Side-chain preferences of an antibody Fv against a bacterial acyl-CoA dehydrogenase

The target is a bacterial acyl-CoA dehydrogenase, or possibly one domain of it: MPSFVTDIRSLFREKDVEEMRFAFDLTNYDEVKSNAANIFDRLSDGSMPCDEPWGSDKTTLFRQWMDEGYLP

The starting binder is an antibody Fv: VH: QVQLVQSGAEVKKPGASVKVSCKASGYTFTGNNIHWVRQAPGQGLEWMGWIKPSSGDTNYAQKVQGRVTMTADTSTSTAYMDLRSLRSDDTAVYYCARFEFPEGFDVWGQGTTVTVSS VL: DIVMTQTPLSLSVTPGQPASISCKSSQSVKTSFGTDALYWYLQKPGQPPQLLIYEVSKRFSGVPDRFSGSGSGTDFTLKISRVEAEDVGIYYCMQIGSPLGTFGQGTKVEIK

Here is the predicted structure of the unmutated complex.
Amino acid sequence: MPSFVTDIRSLFREKDVEEMRFAFDLTNYDEVKSNAANIFDRLSDGSMPCDEPWGSDKTTLFRQWMDEGYLP
Amino acid sequence: QVQLVQSGAEVKKPGASVKVSCKASGYTFTGNNIHWVRQAPGQGLEWMGWIKPSSGDTNYAQKVQGRVTMTADTSTSTAYMDLRSLRSDDTAVYYCARFEFPEGFDVWGQGTTVTVSS
Amino acid sequence: DIVMTQTPLSLSVTPGQPASISCKSSQSVKTSFGTDALYWYLQKPGQPPQLLIYEVSKRFSGVPDRFSGSGSGTDFTLKISRVEAEDVGIYYCMQIGSPLGTFGQGTKVEIK
């Protein structure tokens, strides 16, 4: 079962974290959980990241983490 | 009803400090960054920085770096902007604004006038 | 810092006529984690700013469809198809990149 610390946090590149600090901290469990629906919408439609869209492996893992209750 | 309500107007002398408060209601305070934006009389908007209420992390515009401290009190849902070593060109209306991803500054405080005069 | 340059700085428009405001950034405002983080705000006389457009072209909730945003790269435009009296104020473009934000100088729109 995917967890934030073990499985989700590492999916975000350092540049993703830095570029999004104005909105939320992609390394912070509570902030990613609070914004998860909006983040996933952008990950799944391929607009985020725009330079290297996530493949189905990563999007499926993020969705599973959400569906299984946002394990920390 | 999401609201940001700011503290009242301040008159200060050069060299003093001012601390403006921004009380949030109607949403989960720790879910959004609070940004501070100021506007000198007859001038445009100037972004000052943001605070993350969830962690206390901040980022400041270079022009105010070293003179500003932004804090948040999650127990009262209140953000603060403390500006020190005031100069006459710090005279402005200071706004707090909530950043809502992806829309931007969707809710603004009413503004706090700070006048710095000798 | 990304510099945002608006033109014109002032417009005087006959009611019902179109208005167009240009915003140019000194470098790309596109983040790796999204589309262009480019916003338009309106500040009506005596009021705080209010959000009009986000992500270049998306209207915020409640914004009339006479407002439209467009552009890409470093060149962006706000258009008002038919200016109304309630549209009077100062329009700002804004980028919020990682992690610093900057506003354009503002464009004052008046009715003549």
């Amino acid at each position: 079962m995917p967890s934030f610390v073990t499985d989700i946090r590492s999916l975000f590149r350092e540049k993703d974290v830095e570029e999004m600090r104005f909105a939320f901290d992609l390394t912070n469990y509570d902030e990613v959980k609070s914004n998860a629906a909006n983040i996933f919408d952008r990950l799944s439609d391929g607009s985020m990241p725009c330079d290297e869209p996530w493949g189905s492996d990563k999007t499926t893992l993020f969705r599973q983490w959400m569906d299984e209750g946002y394990l920390p | 009803q999401v609201q940001l309500v700011q503290s009242g107007a301040e008159v200060k002398k050069p060299g003093a400090s001012v601390k403006v408060s921004c009380k949030a209601s109607g949403y989960t305070f720790t879910g959004n960054n609070i940004h501070w934006v100021r506007q000198a009389p007859g001038q445009g908007l100037e972004w000052m920085g943001w605070i993350k209420p969830s962690s206390g992390d901040t980022n400041y515009a270079q022009k105010v770096q070293g003179r500003v401290t932004m804090t948040a009190d999650t127990s009262t849902s209140t953000a603060y902007m403390d500006l020190r070593s005031l100069r006459s060109d710090d005279t402005a209306v200071y706004y707090c604004a909530r950043f809502e991803f992806p829309e931007g500054f969707d809710v603004w405080g009413q503004g706090t006038t700070v006048t710095v005069s000798s | 810092d990304i510099v945002m340059t608006q033109t014109p700085l002032s417009l005087s428009v006959t009611p019902g006529q179109p208005a167009s405001i240009s915003c140019k950034s000194s470098q790309s405002v596109k983040t790796s984690f999204g589309t262009d983080a480019l916003y338009w705000y309106l500040q009506k006389p005596g009021q705080p700013p209010q959000l009009l457009i986000y992500e270049v072209s998306k209207r915020f909730s409640g914004v009339p469809d006479r407002f439209s945003g467009s552009g890409s790269g470093t060149d962006f435009t706000l258009k008002i198809s038919r200016v109304e009296a309630e549209d009077v104020g100062i329009y700002y473009c804004m980028q919020i990149g990682s992690p610093l934000g900057t506003f354009g100088q503002g464009t004052k729109v008046e009715i003549k």

Binder residues are marked HC (heavy chain) or LC (light chain), and unmarked residues belong to the target. Numbering is sequential along each chain and follows no antibody scheme. None of these binders has been made or assayed, and all structures and outcomes are computed.

The site combines helices and loops. In the starting model, the loop residues Phe22 and Ala23 lie mainly against the heavy chain, while CDR-L1 meets Glu19 and a nonpolar patch around Met20 and Met48. Arg21, Glu31 and Arg42 form salt bridges with the binder. Each round applies a mutation to the best design so far, called the template.

The first round, LC I96L, ranks lower than the starting design. Both side chains rest against Phe22 from CDR-L3, so the contacts do not explain the difference.

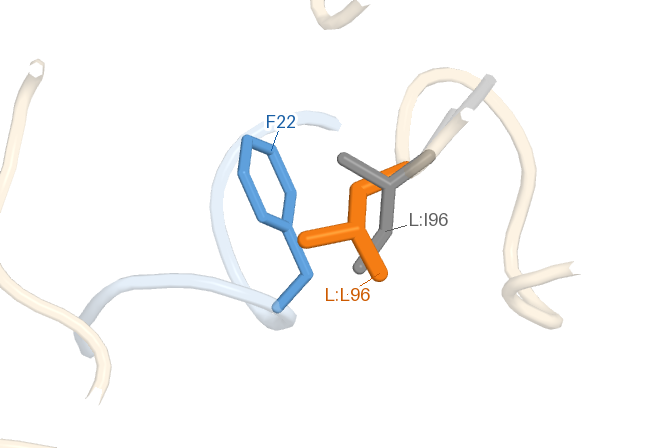
LC I96L beside target Phe22, with the old side chain in gray, the new one in orange and the target in blue. Each close-up shows one of several predicted models, with close polar atoms joined by dashes; the text goes by what most predictions agree on, which may be fewer bonds.

With LC Y39A, predicted affinity is about the same, and the tyrosine stays. This CDR-L1 ring only grazes Phe22, and alanine makes no lasting contact. HC His35 and HC Trp47 now lie against Phe22, perhaps offsetting packing lost elsewhere in CDR-L1.

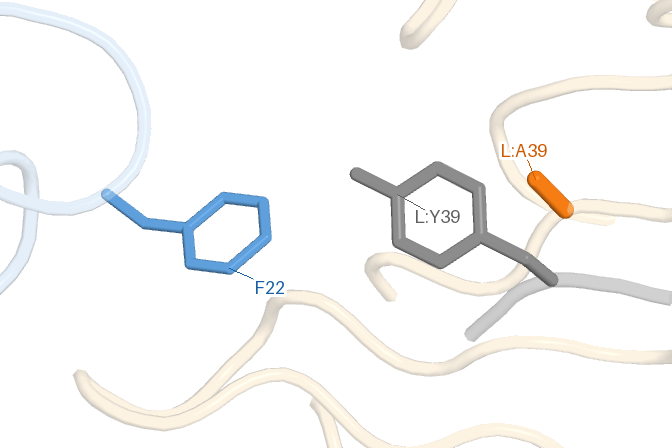
LC Y39A with target Phe22.

HC W50P is predicted to bind more weakly. The CDR-H2 tryptophan covers Arg21 and Phe22, whereas the proline variant cannot be placed reliably on the target. Removing a broad aromatic surface and constraining the backbone could both contribute.

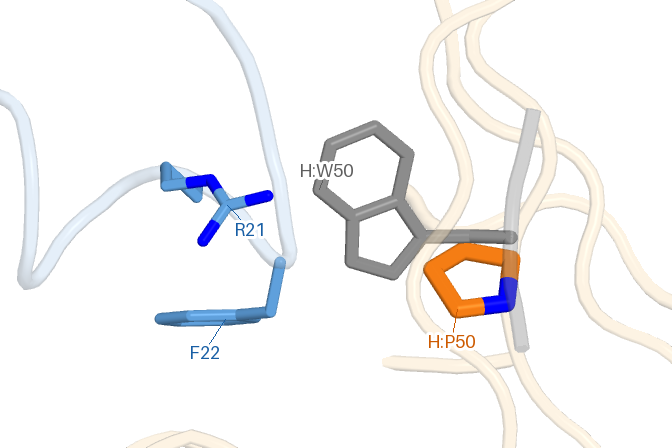
HC W50P with target Arg21 and Phe22.

HC F101H comes out behind in the prediction. The CDR-H3 phenylalanine sits among Met20, Ala23, Phe24, Asn38 and Met48, and its backbone hydrogen-bonds to Asn38. Histidine gives no dependable model of the complex, but its smaller, polar ring is plausibly a poor match for these mostly nonpolar neighbours.

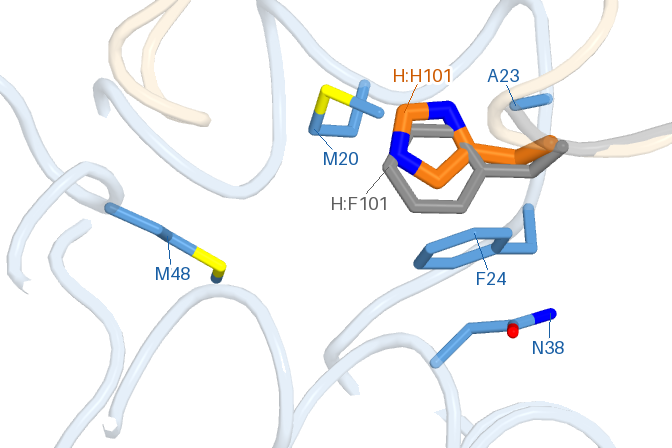
HC F101H with target Met20, Ala23, Phe24, Asn38 and Met48.

HC S55R ranks level with the template and is set aside. Serine has no stable partner, while arginine reaches from CDR-H2 to form a salt bridge with Asp25. The bridge between HC Asp57 and Arg21 disappears, however, so one ion pair may simply replace another.

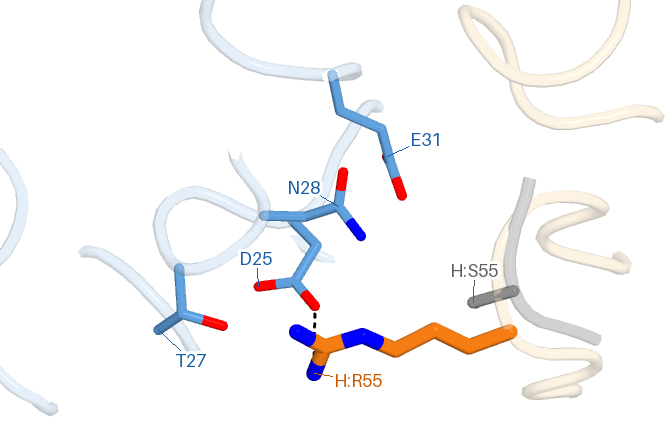
HC S55R with target Asp25, Thr27, Asn28 and Glu31.

LC T35P is predicted to bind far more tightly and becomes the template. Threonine only brushes Ser47, whereas proline settles against Met48, although a few packing contacts elsewhere are lost. Its nonpolar ring suits methionine, and its restricted backbone may also hold CDR-L1 in a shape that fits the site.

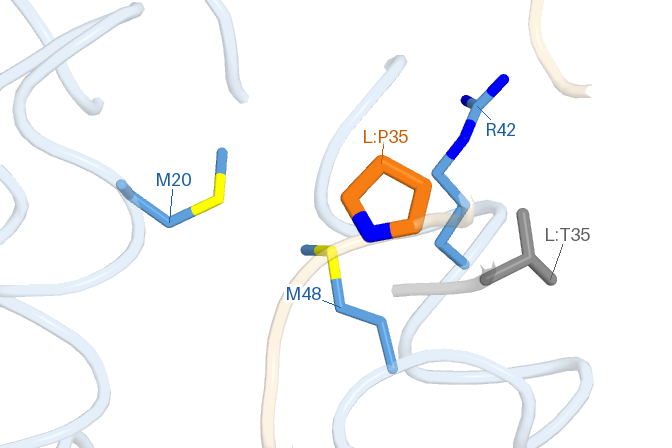
LC T35P with target Met20, Arg42 and Met48.

HC E100Q leaves predicted affinity essentially unchanged and is not kept. The CDR-H3 glutamate has no persistent contact, and glutamine only skims Asn35 and Asn38, suggesting that the charge matters little here.

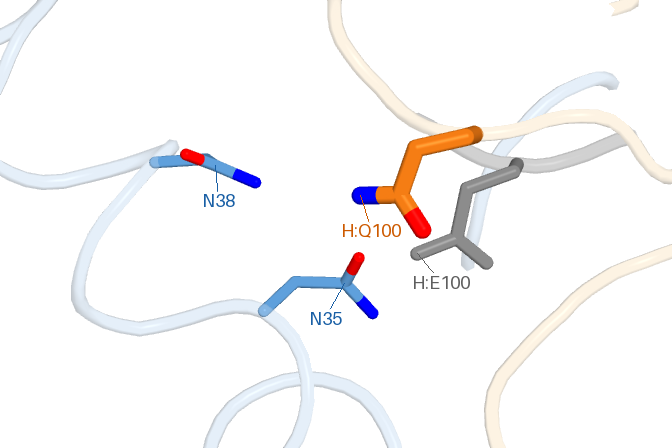
HC E100Q with target Asn35 and Asn38.

In the next round, LC G34M comes out about even in the prediction, so glycine remains. Methionine turns glancing contacts with Glu19, Met20 and Met48 into packing against Met20 and Phe22, while HC Phe101 loses touch with Ala23. Extra nonpolar contact appears insufficient by itself.

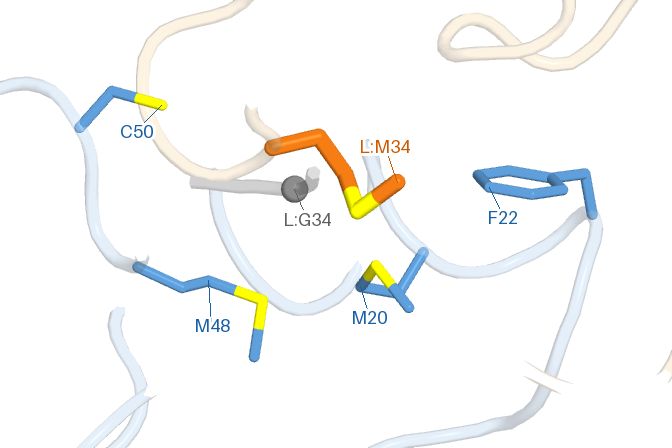
LC G34M with target Met20, Phe22, Met48 and Cys50.

Predicted affinity falls sharply with HC F101M. Methionine keeps Phe24 and Asn38, including the backbone hydrogen bond, and adds Ile39, but gives up Met20, Ala23, Arg42 and Met48. Together with the histidine result, this suggests that the pocket needs a side chain that is both broad and nonpolar.

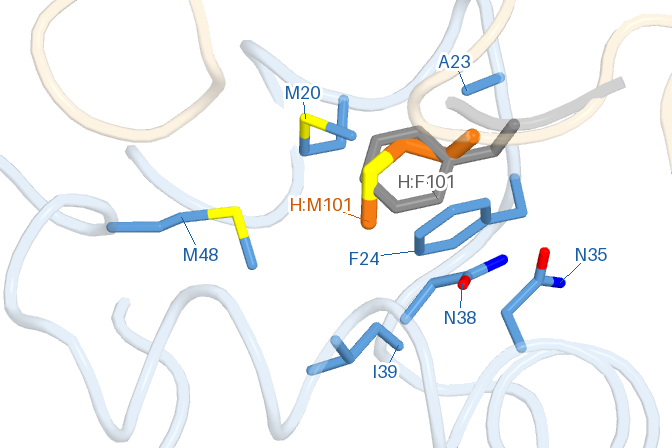
HC F101M with target residues including Met20, Phe24, Asn38, Ile39 and Met48.

HC N33V ranks higher and joins LC T35P in the template. The CDR-H1 asparagine hydrogen-bonds to the backbone of Arg21 and Phe22, whereas valine presses against Phe22 and Ala23. A buried amide must shed its water, and its hydrogen bonds may not repay that cost here. Nearby gains, including a bond from the HC Gly31 backbone to Asn35, could also help.

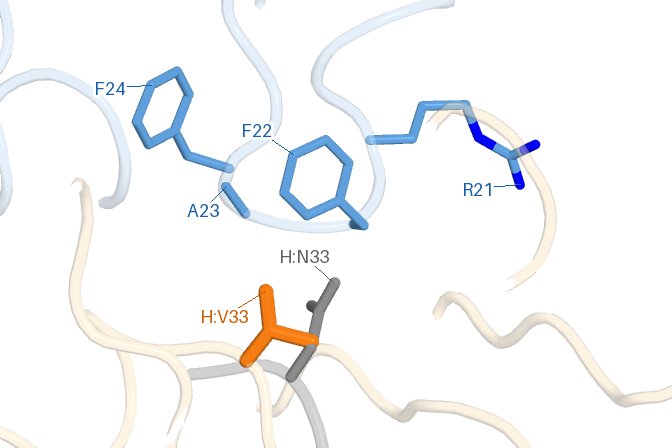
HC N33V with target Arg21, Phe22, Ala23 and Phe24.

LC S32F comes out far behind in the prediction. Phenylalanine retains the backbone bonds to Glu19 and Cys50, but loses serine's side-chain hydrogen bond to Glu19 and its backbone bond to Asp51. Neighbouring LC Phe33 also loses a backbone bond to Cys50. A bulky nonpolar ring probably fits poorly among the charged Lys15, Glu19 and Asp51.

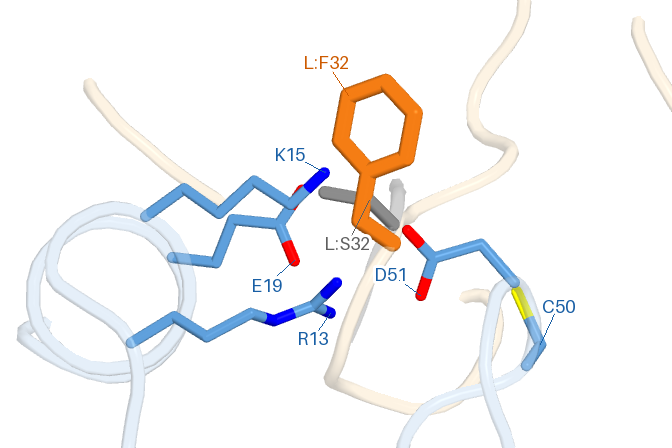
LC S32F with target Arg13, Lys15, Glu19, Cys50 and Asp51.

With HC G31L, predicted affinity rises, and the mutation is carried forward. Glycine offers only its backbone bond to Asn35, which leucine exchanges for packing along the helix at Asp30, Glu31 and Ser34. Even polar residues expose carbon atoms that leucine can cover, which may explain the gain. Other contacts shift too: HC Lys52 lets go of Arg21, and LC Thr31 gains a hydrogen bond to Glu19.

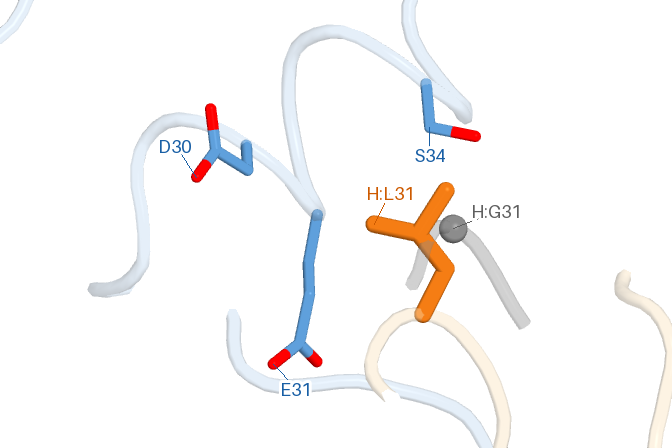
HC G31L with target Asp30, Glu31 and Ser34.

HC T30Y ranks alongside the template and is not adopted. Threonine scarcely reaches Glu31, while tyrosine lies against Asp30 and hydrogen-bonds to it. This contact may be too exposed to water to add much.

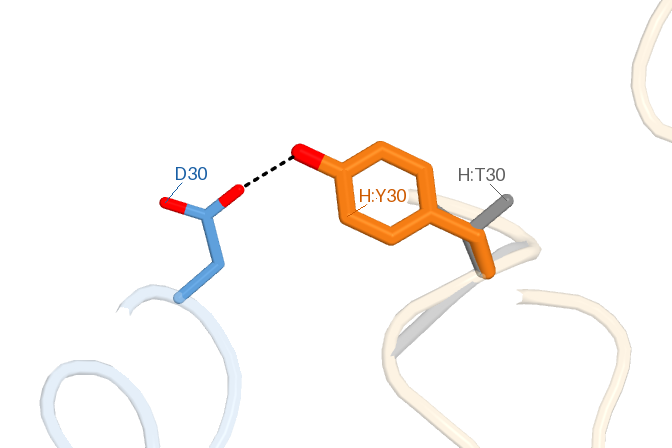
HC T30Y with target Asp30.

HC H35M is predicted to bind much more weakly. Histidine hydrogen-bonds to the backbone of Phe22, which methionine cannot do, and the new side chain finds no lasting partner. Glu19 also loses its contacts with LC Thr31 and LC Gly34, so the histidine may help position the target for both chains.

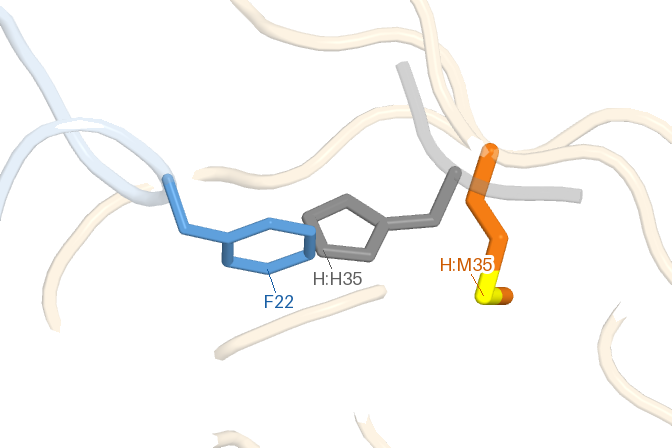
HC H35M with target Phe22.

LC S32K makes little difference to predicted affinity, and serine is retained. Lysine preserves the packing against Lys15 and Asp51 and the backbone bonds to Glu19 and Cys50, despite bringing its charge near Lys15. In this template, serine has no side-chain bond to Glu19 to lose. The position seems to accept a flexible polar chain more readily than an aromatic ring, although the two were tried on different templates.

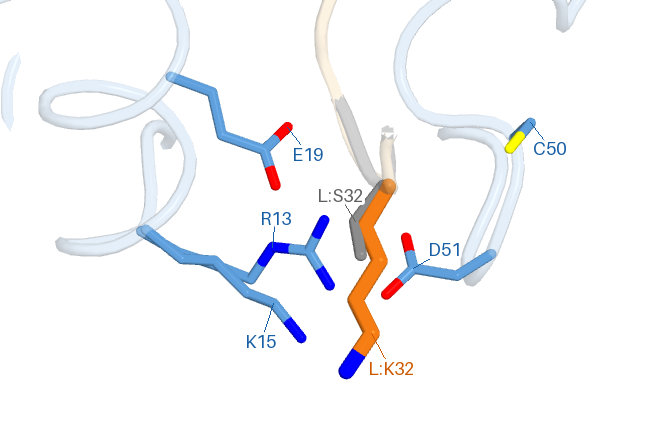
LC S32K with target Arg13, Lys15, Glu19, Cys50 and Asp51.

The best design of the series combines LC T35P, HC N33V and HC G31L. It ranks far higher than the start, and its interface is modelled with confidence.

Its sequence is: VH: QVQLVQSGAEVKKPGASVKVSCKASGYTFTLNVIHWVRQAPGQGLEWMGWIKPSSGDTNYAQKVQGRVTMTADTSTSTAYMDLRSLRSDDTAVYYCARFEFPEGFDVWGQGTTVTVSS VL: DIVMTQTPLSLSVTPGQPASISCKSSQSVKTSFGPDALYWYLQKPGQPPQLLIYEVSKRFSGVPDRFSGSGSGTDFTLKISRVEAEDVGIYYCMQIGSPLGTFGQGTKVEIK

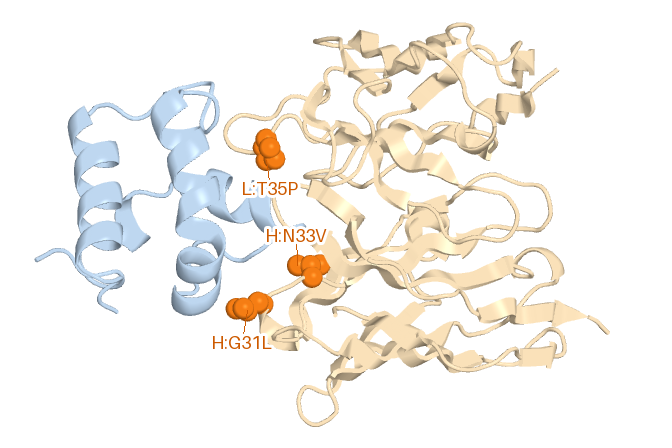
The whole final complex, with the target in pale blue, the binder in pale orange and the side chains that differ from the start as orange spheres.

Overall, the predictions favor a closely fitted nonpolar surface over Met20, Phe22, Ala23, Phe24 and Met48. This calls for aromatic rings at HC Trp50 and HC Phe101, β-branched side chains at HC Val33 and LC Ile96, and the compact ring of LC Pro35, with HC Leu31 extending the packing onto the adjacent helix. HC Phe99 and LC Phe33 also line the interface, though neither is varied. Among polar residues, the predictions favor HC His35 for its bond to the Phe22 backbone, and serine or lysine at LC position 32, whose backbone engages Glu19 and Cys50.

They argue against removing the rings at HC positions 50 and 101, giving up the histidine's hydrogen bond, or placing phenylalanine at LC position 32. New contacts with Asp25 or Asp30, and extra bulk at LC position 34, bring no clear predicted benefit.